A lone tryptophan on a β-strand marks this binding site on CutA, the periplasmic divalent cation tolerance protein from Colwellia. The site also includes loops, parts of helices and several acidic side chains. The binder is a 115-residue nanobody, numbered sequentially along its chain rather than by an antibody scheme.

Target sequence: MTSLYYIALTTCPNIEVATSIAQGAVKQQLTACVNIIPNIHSVYQWQGEIETDNELLLVMKTEQQTLKTLELFIMQQHPYETPEFICMNIESGAQAYLDWITNSLKK

Starting nanobody: QVQLQESGGGLVQAGGSLRLSCAVSGITISRVGMYWYRQAPGKQRELVAIIFKSGSAWYADSAKGRFTISRDNTKNTVYLQMDNLKPEDTAVYYCNAHRTPRQYWGQGTQVTVSS

A model of the two together, with the target as the first chain:
Amino acid sequence: MTSLYYIALTTCPNIEVATSIAQGAVKQQLTACVNIIPNIHSVYQWQGEIETDNELLLVMKTEQQTLKTLELFIMQQHPYETPEFICMNIESGAQAYLDWITNSLKK
Amino acid sequence: QVQLQESGGGLVQAGGSLRLSCAVSGITISRVGMYWYRQAPGKQRELVAIIFKSGSAWYADSAKGRFTISRDNTKNTVYLQMDNLKPEDTAVYYCNAHRTPRQYWGQGTQVTVSS
């Protein structure tokens, strides 16, 4: 059984972008809360070489019905040509906190 | 091949204006965020302005009200209009972009503001 609550993830190149996206998403009631985790290492392959970049991870708490609108917001505001946007279902959580997520989002 | 080429720097008296240009090839600037950074001698590079894919802008506190970032998508060129320049604006100015997550830099253009 899946809950109505979701975590969405994206990565950002610097704190200015991360803060702008986080504040915009909260102001538009697309997410209840965004955790900004600095100093992540992103390791990937590019043209046969392993590259490493420093980024920030945004952890966004939201609901299933808000996910598509949040995705569109990220795609429009994010500076990457192909930004990360992946989602995970919240299997369970403290009910008062989950209720707070619902009450924070646009109806 | 991605190339970013800054131009428009130079020597200007305090209170004057300059317009920097960043000609871009290899990336469509309307599909990415574009950035201006600057680096003064002996200081860390700092972010000055962003133009987002939407066309909206962000400015560092030191630039608000004096600098304007803009773009011309038909020329694939980003601009930084700098007004009311101060000696502390003296720096090399760099244009920057990301293409998930690889980033690209120009060679920089020197701005010198005399008192």
């Amino acid at each position: 059984m899946t809950s109505l609550y979701y975590i969405a993830l994206t990565t950002c190149p610097n704190i200015e972008v991360a803060t702008s996206i986080a504040q915009g998403a909260v102001k538009q009631q697309l997410t209840a809360c965004v955790n900004i985790i600095p100093n992540i290492h992103s390791v990937y392959q590019w043209q046969g070489e392993i590259e490493t970049d420093n980024e920030l991870l945004l952890v966004m708490k939201t609901e299933q019905q808000t996910l598509k609108t949040l995705e569109l917001f990220i795609m429009q505001q994010h500076p990457y040509e192909t930004p990360e946007f992946i989602c995970m279902n919240i299997e369970s959580g403290a009910q008062a906190y989950l209720d707070w997520i619902t009450n924070s989002l646009k109806k | 091949q991605v190339q970013l080429q800054e131009s428009g720097g130079g020597l200007v008296q305090a209170g004057g204006s300059l317009r920097l240009s960043c000609a871009v090839s290899g990336i469509t600037i309307s599909r990415v965020g574009m950035y201006w950074y600057r680096q003064a001698p002996g200081k860390q590079r700092e972010l000055v302005a962003i133009i987002f894919k939407s066309g909206s802008a962000w400015y560092a506190d030191s630039a608000k009200g004096r600098f304007t970032i803009s773009r011309d998508n038909t020329k694939n060129t980003v601009y930084l209009q700098m007004d009311n320049l101060k000696p502390e604006d003296t720096a090399v100015y760099y244009c920057n972009a990301h293409r998930t997550p690889r980033q690209y830099w120009g060679q920089g253009t020197q701005v010198t503001v005399s008192s």

Every structure and every change in binding described here comes from computation, with no measurement to confirm it.

At the start, all three nanobody CDRs meet the target loop running from H78 to P83. In CDR1, G33 hydrogen bonds backbone to backbone with target P79. In CDR2, K53 bonds to the backbone of target M75, H78 and Y80. In CDR3, T100 bonds to the backbone of target E81 and T82, while R102 lies against the tryptophan, target W46.

## Design 1: S54N and R102H

With S54N and R102H, the binder is expected to bind more tightly. In CDR3, R102 forms a salt bridge with target E51 as it rests on target W46. H102 keeps the packing and hydrogen bonds to both residues, so a compact polar ring may suit this spot. In CDR2, S54 leans on target Q76, whereas N54 only grazes target Q77. Neither substitution can be credited separately, and both are carried forward.

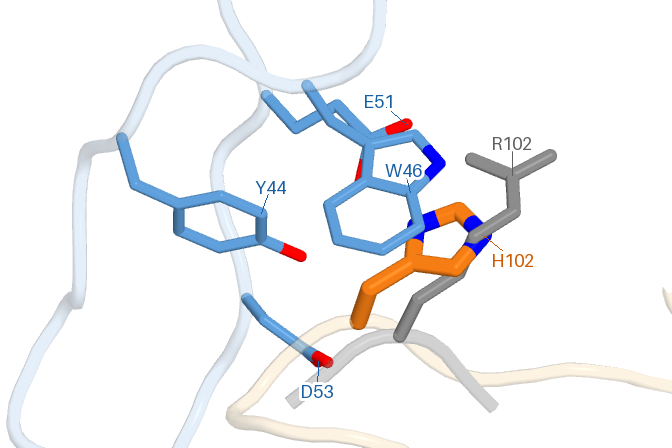
R102H beside target Y44, W46, E51 and D53, with the old side chain gray, the new one orange and target residues blue. Dashes in these pictures mark polar contacts in a single prediction; the text follows the consensus of the predictions, so the two can differ.

## Design 2: Y35D

Y35D appears detrimental to predicted binding. In the best design so far, this CDR1 tyrosine lies against target P13 and P79, while aspartate only just reaches target N14. Proline rings offer a nonpolar surface that a short, charged side chain probably covers poorly. Y35 stays.

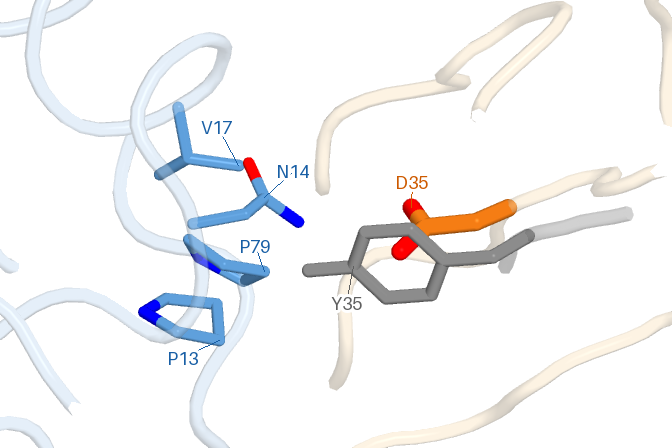
Y35D with target P13, N14, V17 and P79.

## Design 3: R31Q and Y104P

Here R31Q and Y104P are examined. Modelled binding is greatly diminished, and the pair is dropped. R31 in CDR1 only brushes target Y80 and E81, as Y104 in CDR3 does target W46, and the variant cannot be placed reliably on the target. Such faint contacts do not explain the loss, though proline may distort the base of CDR3.

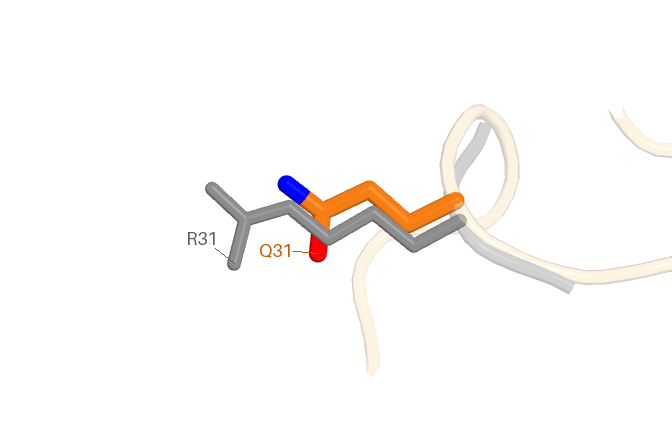
R31Q, with the variant laid onto the earlier design's pose and no target residue near enough to draw.

## Design 4: K53Y and R99N

For K53Y and R99N, the computed consequence for complex formation is a large loss. No trustworthy binding arrangement emerges, so only the old contacts offer clues. K53 in CDR2 bonds to the backbone of target M75, H78 and Y80, and R99 in CDR3 pairs with target E81. Lysine's ammonium group can serve several carbonyls at once, which tyrosine probably cannot mimic. Either substitution could be responsible, and neither is kept.

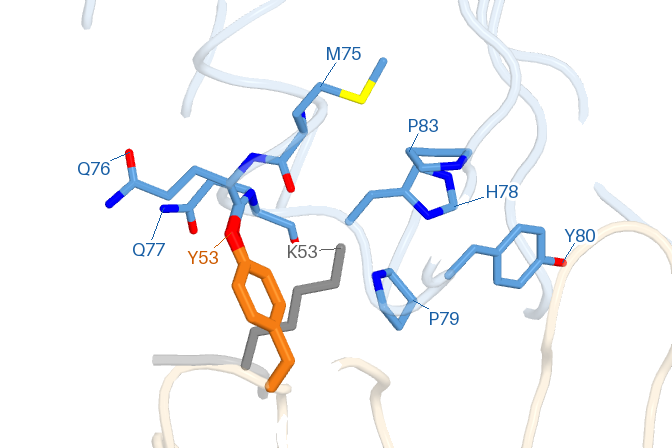
K53Y with target M75 through Y80 and P83.

## Design 5: R99S and Y104V

Here's the takeaway for R99S and Y104V: predicted binding holds about steady. In CDR3, S99 replaces the arginine's packing and salt bridge at target E81 with backbone hydrogen bonds to target E81 and T82. V104 gives up a marginal contact with target W46. Neither original side chain seems essential, although new contacts, such as binder I27 against target E81, may compensate. The best design so far is unchanged.

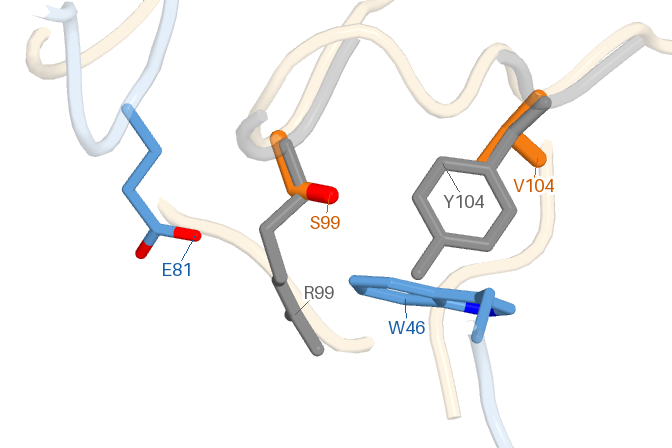
R99S and Y104V with target W46 and E81.

## Design 6: G33P and H102M

In silico, G33P and H102M should lower affinity sharply. The variant has no dependable placement and is set aside. G33 in CDR1 bonds to the backbone of target P79, and proline, rigid and lacking an amide hydrogen, could disrupt that link. Methionine in CDR3 is also unlikely to reproduce histidine's hydrogen bonds to target W46 and E51.

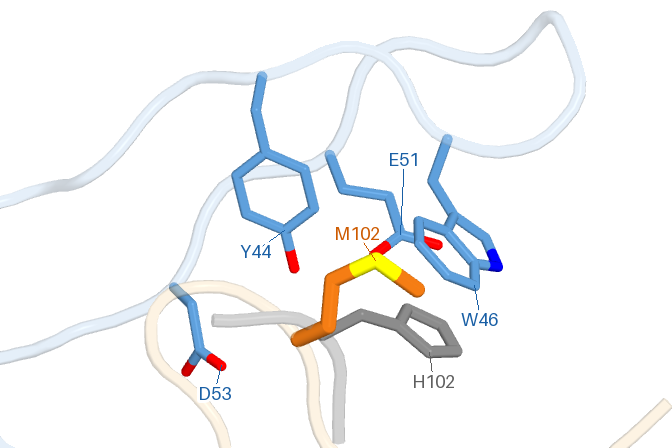
H102M laid onto the earlier design's pose, with target Y44, W46, E51 and D53.

## Design 7: H98E and R99Q

With H98E and R99Q, tighter binding is expected. In CDR3, E98 rests on target Y80 as the histidine does, and adds a hydrogen bond to the backbone of target E81. Q99 still lies against target E81 but has no salt bridge. Making the binder more negative near an acidic surface sounds unpromising, yet the new hydrogen bond may outweigh that cost. The pair joins the best design so far.

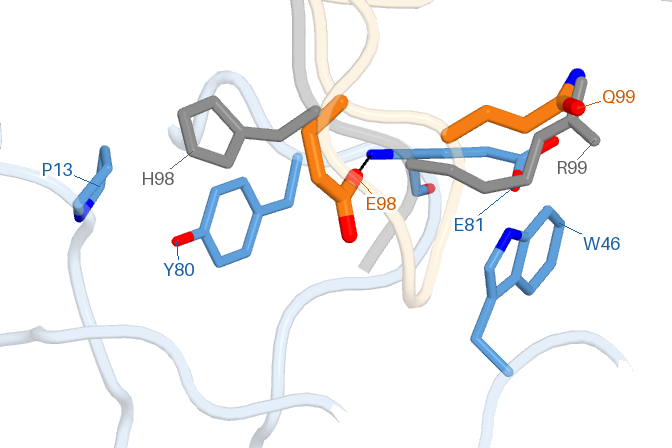
H98E and R99Q with target P13, W46, Y80 and E81.

## Design 8: N54S and T100R

N54S and T100R appear strongly detrimental to modelled binding. In CDR3, T100 bonds to target E81 and T82. R100 instead lies along target Y44 and Y80 and forms salt bridges with target D53 and E55. In CDR2, S54 trades a faint contact for hydrogen bonds to target Q76 and Q77. These look attractive, but binder E98 and P101 lose their hydrogen bonds to the target, suggesting that CDR3 is unseated. Both substitutions are discarded.

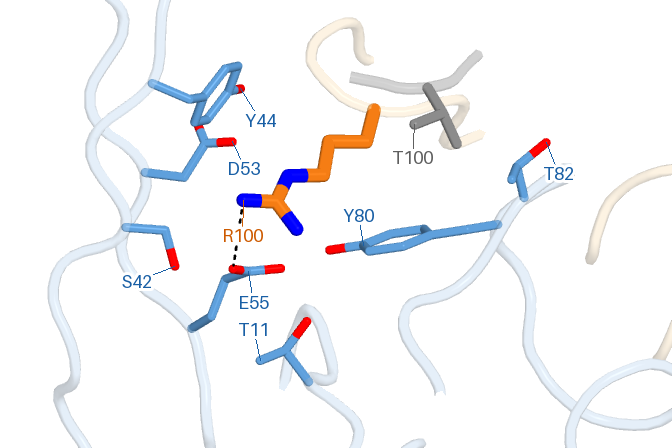
T100R with target T11, S42, Y44, D53, E55, Y80 and T82.

## Design 9: G33L and F52H

Here G33L and F52H are examined. Predicted binding is much diminished, and neither is retained. With no reliable model of the complex, the cause is uncertain. F52 in CDR2 only skims target V17, S20 and Q77, whereas G33 in CDR1 sits backbone to backbone with target P79. That close approach may leave no room for leucine or the earlier proline, though neither is tested alone.

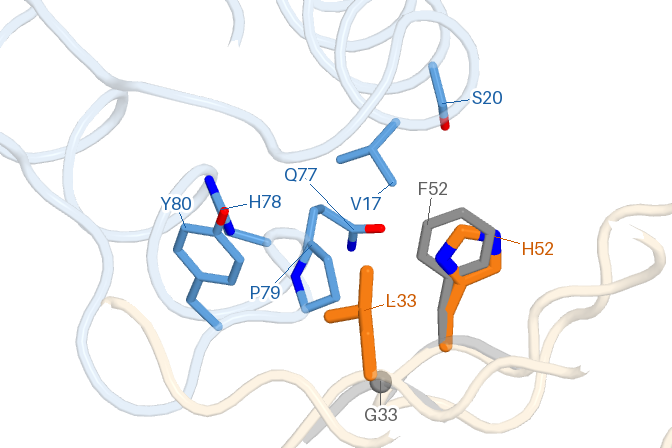
G33L and F52H laid onto the earlier design's pose, with target V17, S20 and Q77 through Y80.

## Design 10: Y35W and E98D

For Y35W and E98D, the computed effect on complex formation is a heavy loss, with no convincing bound structure. Tryptophan may be too bulky where Y35 in CDR1 meets target P79. Aspartate, one methylene shorter than E98 in CDR3, may fall short of target Y80 and the backbone of target E81. The effects cannot be separated, and Y35 and E98 remain.

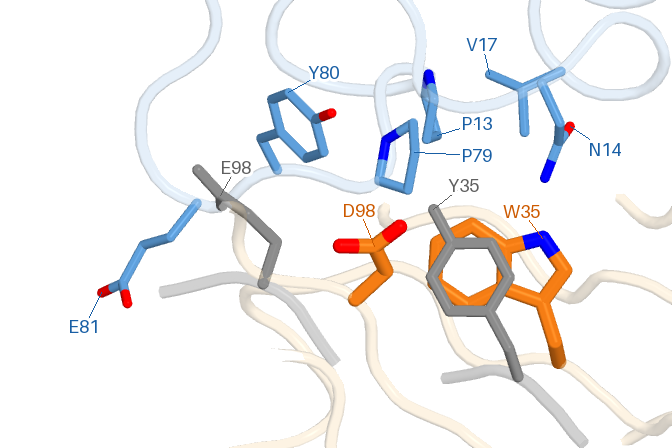
Y35W and E98D with target P13, N14, V17, P79, Y80 and E81.

## Design 11: Q99N and Q103E

The takeaway for Q99N and Q103E is that predicted binding deteriorates severely. In CDR3, Q103 lightly touches target D53 and Y80, and E103 brings a negative charge near that aspartate, making repulsion a plausible cause. N99 exchanges packing on target E81 for a bond to its backbone, while binder E98 loses its own bond there. Asparagine may therefore share the blame, and both are dropped.

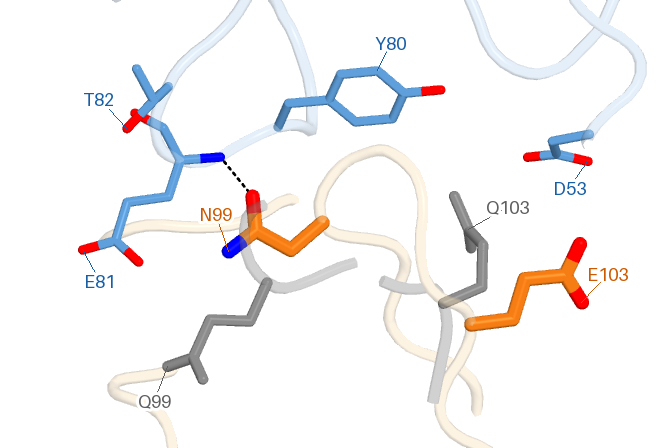
Q99N and Q103E with target D53, Y80, E81 and T82.

## Design 12: I50F

In silico, I50F should lower affinity for the target. I50 in CDR2 scarcely reaches target E16 and V17, while phenylalanine presses against both, and further contacts appear elsewhere. The contacts do not explain this result, a reminder that more contact need not mean a better design. I50 is kept.

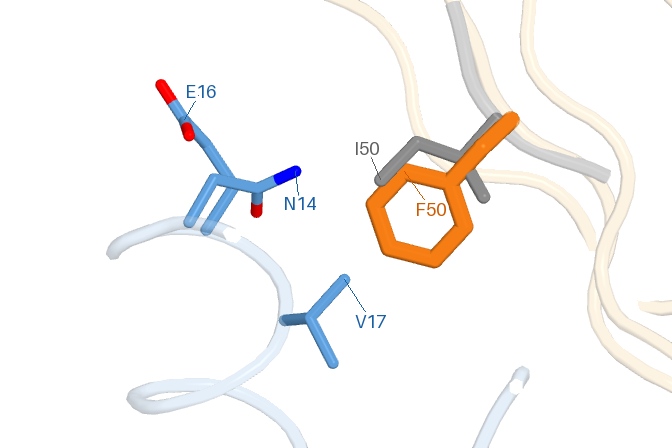
I50F with target N14, E16 and V17.

## Design 13: Y35F

With Y35F, the binder is expected to bind more tightly. Without its hydroxyl, the CDR1 ring still rests on target P79 and also meets target V17. Binder Y37 gains a hydrogen bond to target N14, and binder Q103 to target Y80. Those bonds also appear with I50F, so the likelier explanation is a better match between a nonpolar ring and a nonpolar patch. F35 enters the best design so far.

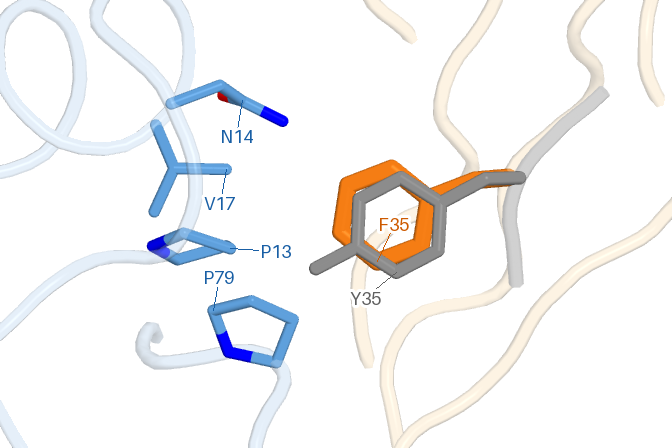
Y35F with target P13, N14, V17 and P79.

## Design 14: F35Y and T100R

F35Y and T100R appear highly detrimental to computed binding. The restored CDR1 tyrosine touches target V17 but loses target P79. In CDR3, arginine again abandons target E81 and T82 for target Y44, Y80, D53 and E55. Binder Y37 also loses its bond to target N14. The new salt bridges apparently cannot repay these losses, and the pair is rejected.

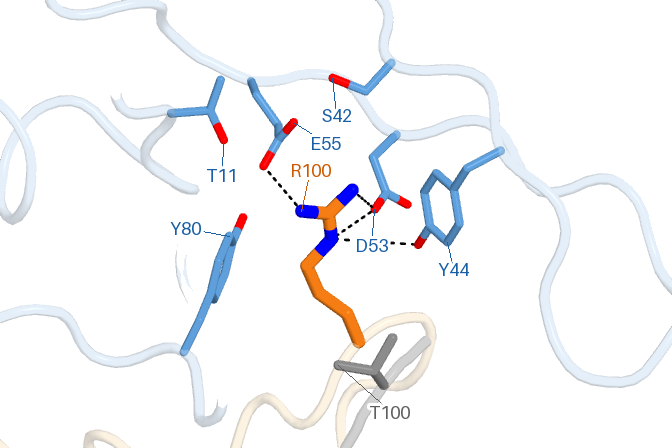
T100R with target T11, S42, Y44, D53, E55 and Y80, the old binder laid onto the new pose.

## Design 15: T100R

Here T100R is examined alone. Predicted binding is diminished by it. R100 lies against target Y80 and pairs with target E55, but threonine's bonds to target E81 and T82 disappear, as do the hydrogen bonds of its CDR3 neighbours E98 and P101. Arginine is thus unfavorable by itself, probably because it disturbs this network. The larger drop in design 14 fits an added cost from F35Y. T100 stays.

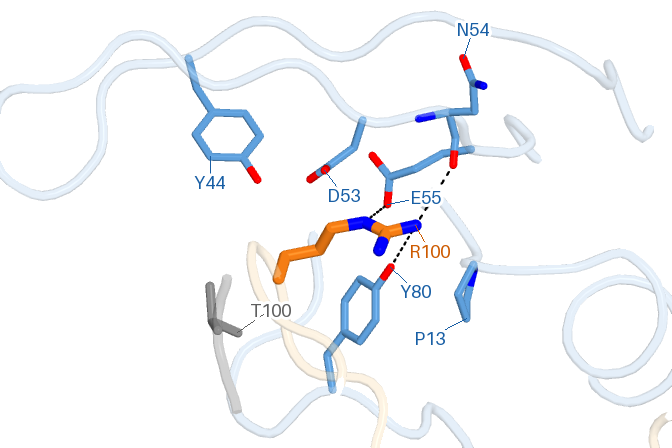
T100R with target P13, Y44, D53, N54, E55 and Y80, the old binder laid onto the new pose.

## Design 16: P101G

For P101G, the modelled consequence for complex formation is a large loss. Glycine preserves this CDR3 position's backbone bond to target Y44 but forfeits the packing against target Y44 and W46. Binder T100 also lets go of target T82, and binder E98 ends up near the like charge of target D53. Proline probably both fills an aromatic corner and stiffens the loop, and it is retained.

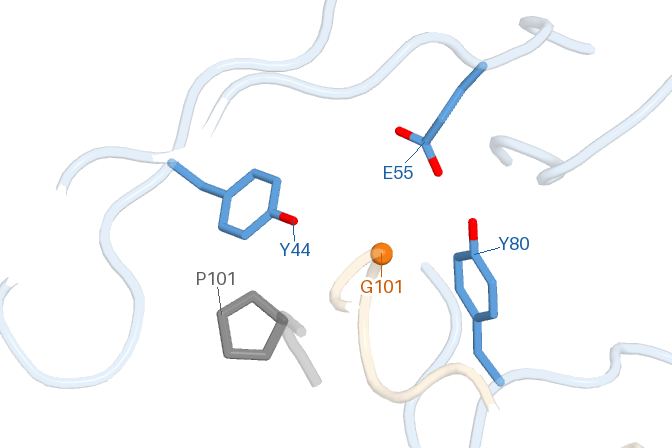
P101G with target Y44, E55 and Y80, the old binder laid onto the new pose.

## The final design and what CutA wants

The best design overall is design 13, which carries Y35F, S54N, H98E, R99Q and R102H. It is predicted to bind far better than the start, and its interface is modelled with confidence.

Final nanobody: QVQLQESGGGLVQAGGSLRLSCAVSGITISRVGMFWYRQAPGKQRELVAIIFKNGSAWYADSAKGRFTISRDNTKNTVYLQMDNLKPEDTAVYYCNAEQTPHQYWGQGTQVTVSS

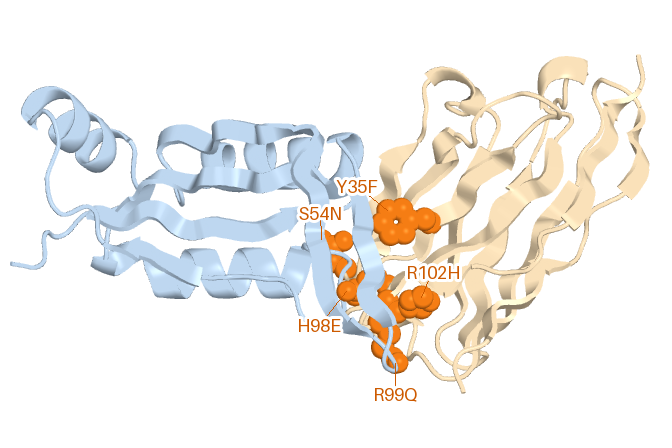
The whole final complex, with the target pale blue, the binder pale orange and side chains that differ from the start as orange spheres.

The predictions favor a binder that hydrogen bonds to the target's backbone between M75 and T82. Binder G33, K53, E98 and T100 do this work, suggesting a need for minimal bulk at 33, a flexible donor at 53, an acceptor with enough reach at 98 and a small polar residue at 100. Of these, only position 100 is tested alone.

Around that network, the predictions favor well-fitted rings: phenylalanine at binder position 35 against target V17 and P79, proline at 101 against target Y44 and W46, and, less certainly, histidine at 102 beside target W46 and E51. They disfavor aspartate at binder position 35, phenylalanine at 50, arginine at 100 and glycine at 101. Paired substitutions also caution against larger residues at 33 and an acid at 103, near target D53. Although the site is acidic, the predictions favor keeping its backbone hydrogen bonds over trading them for salt bridges.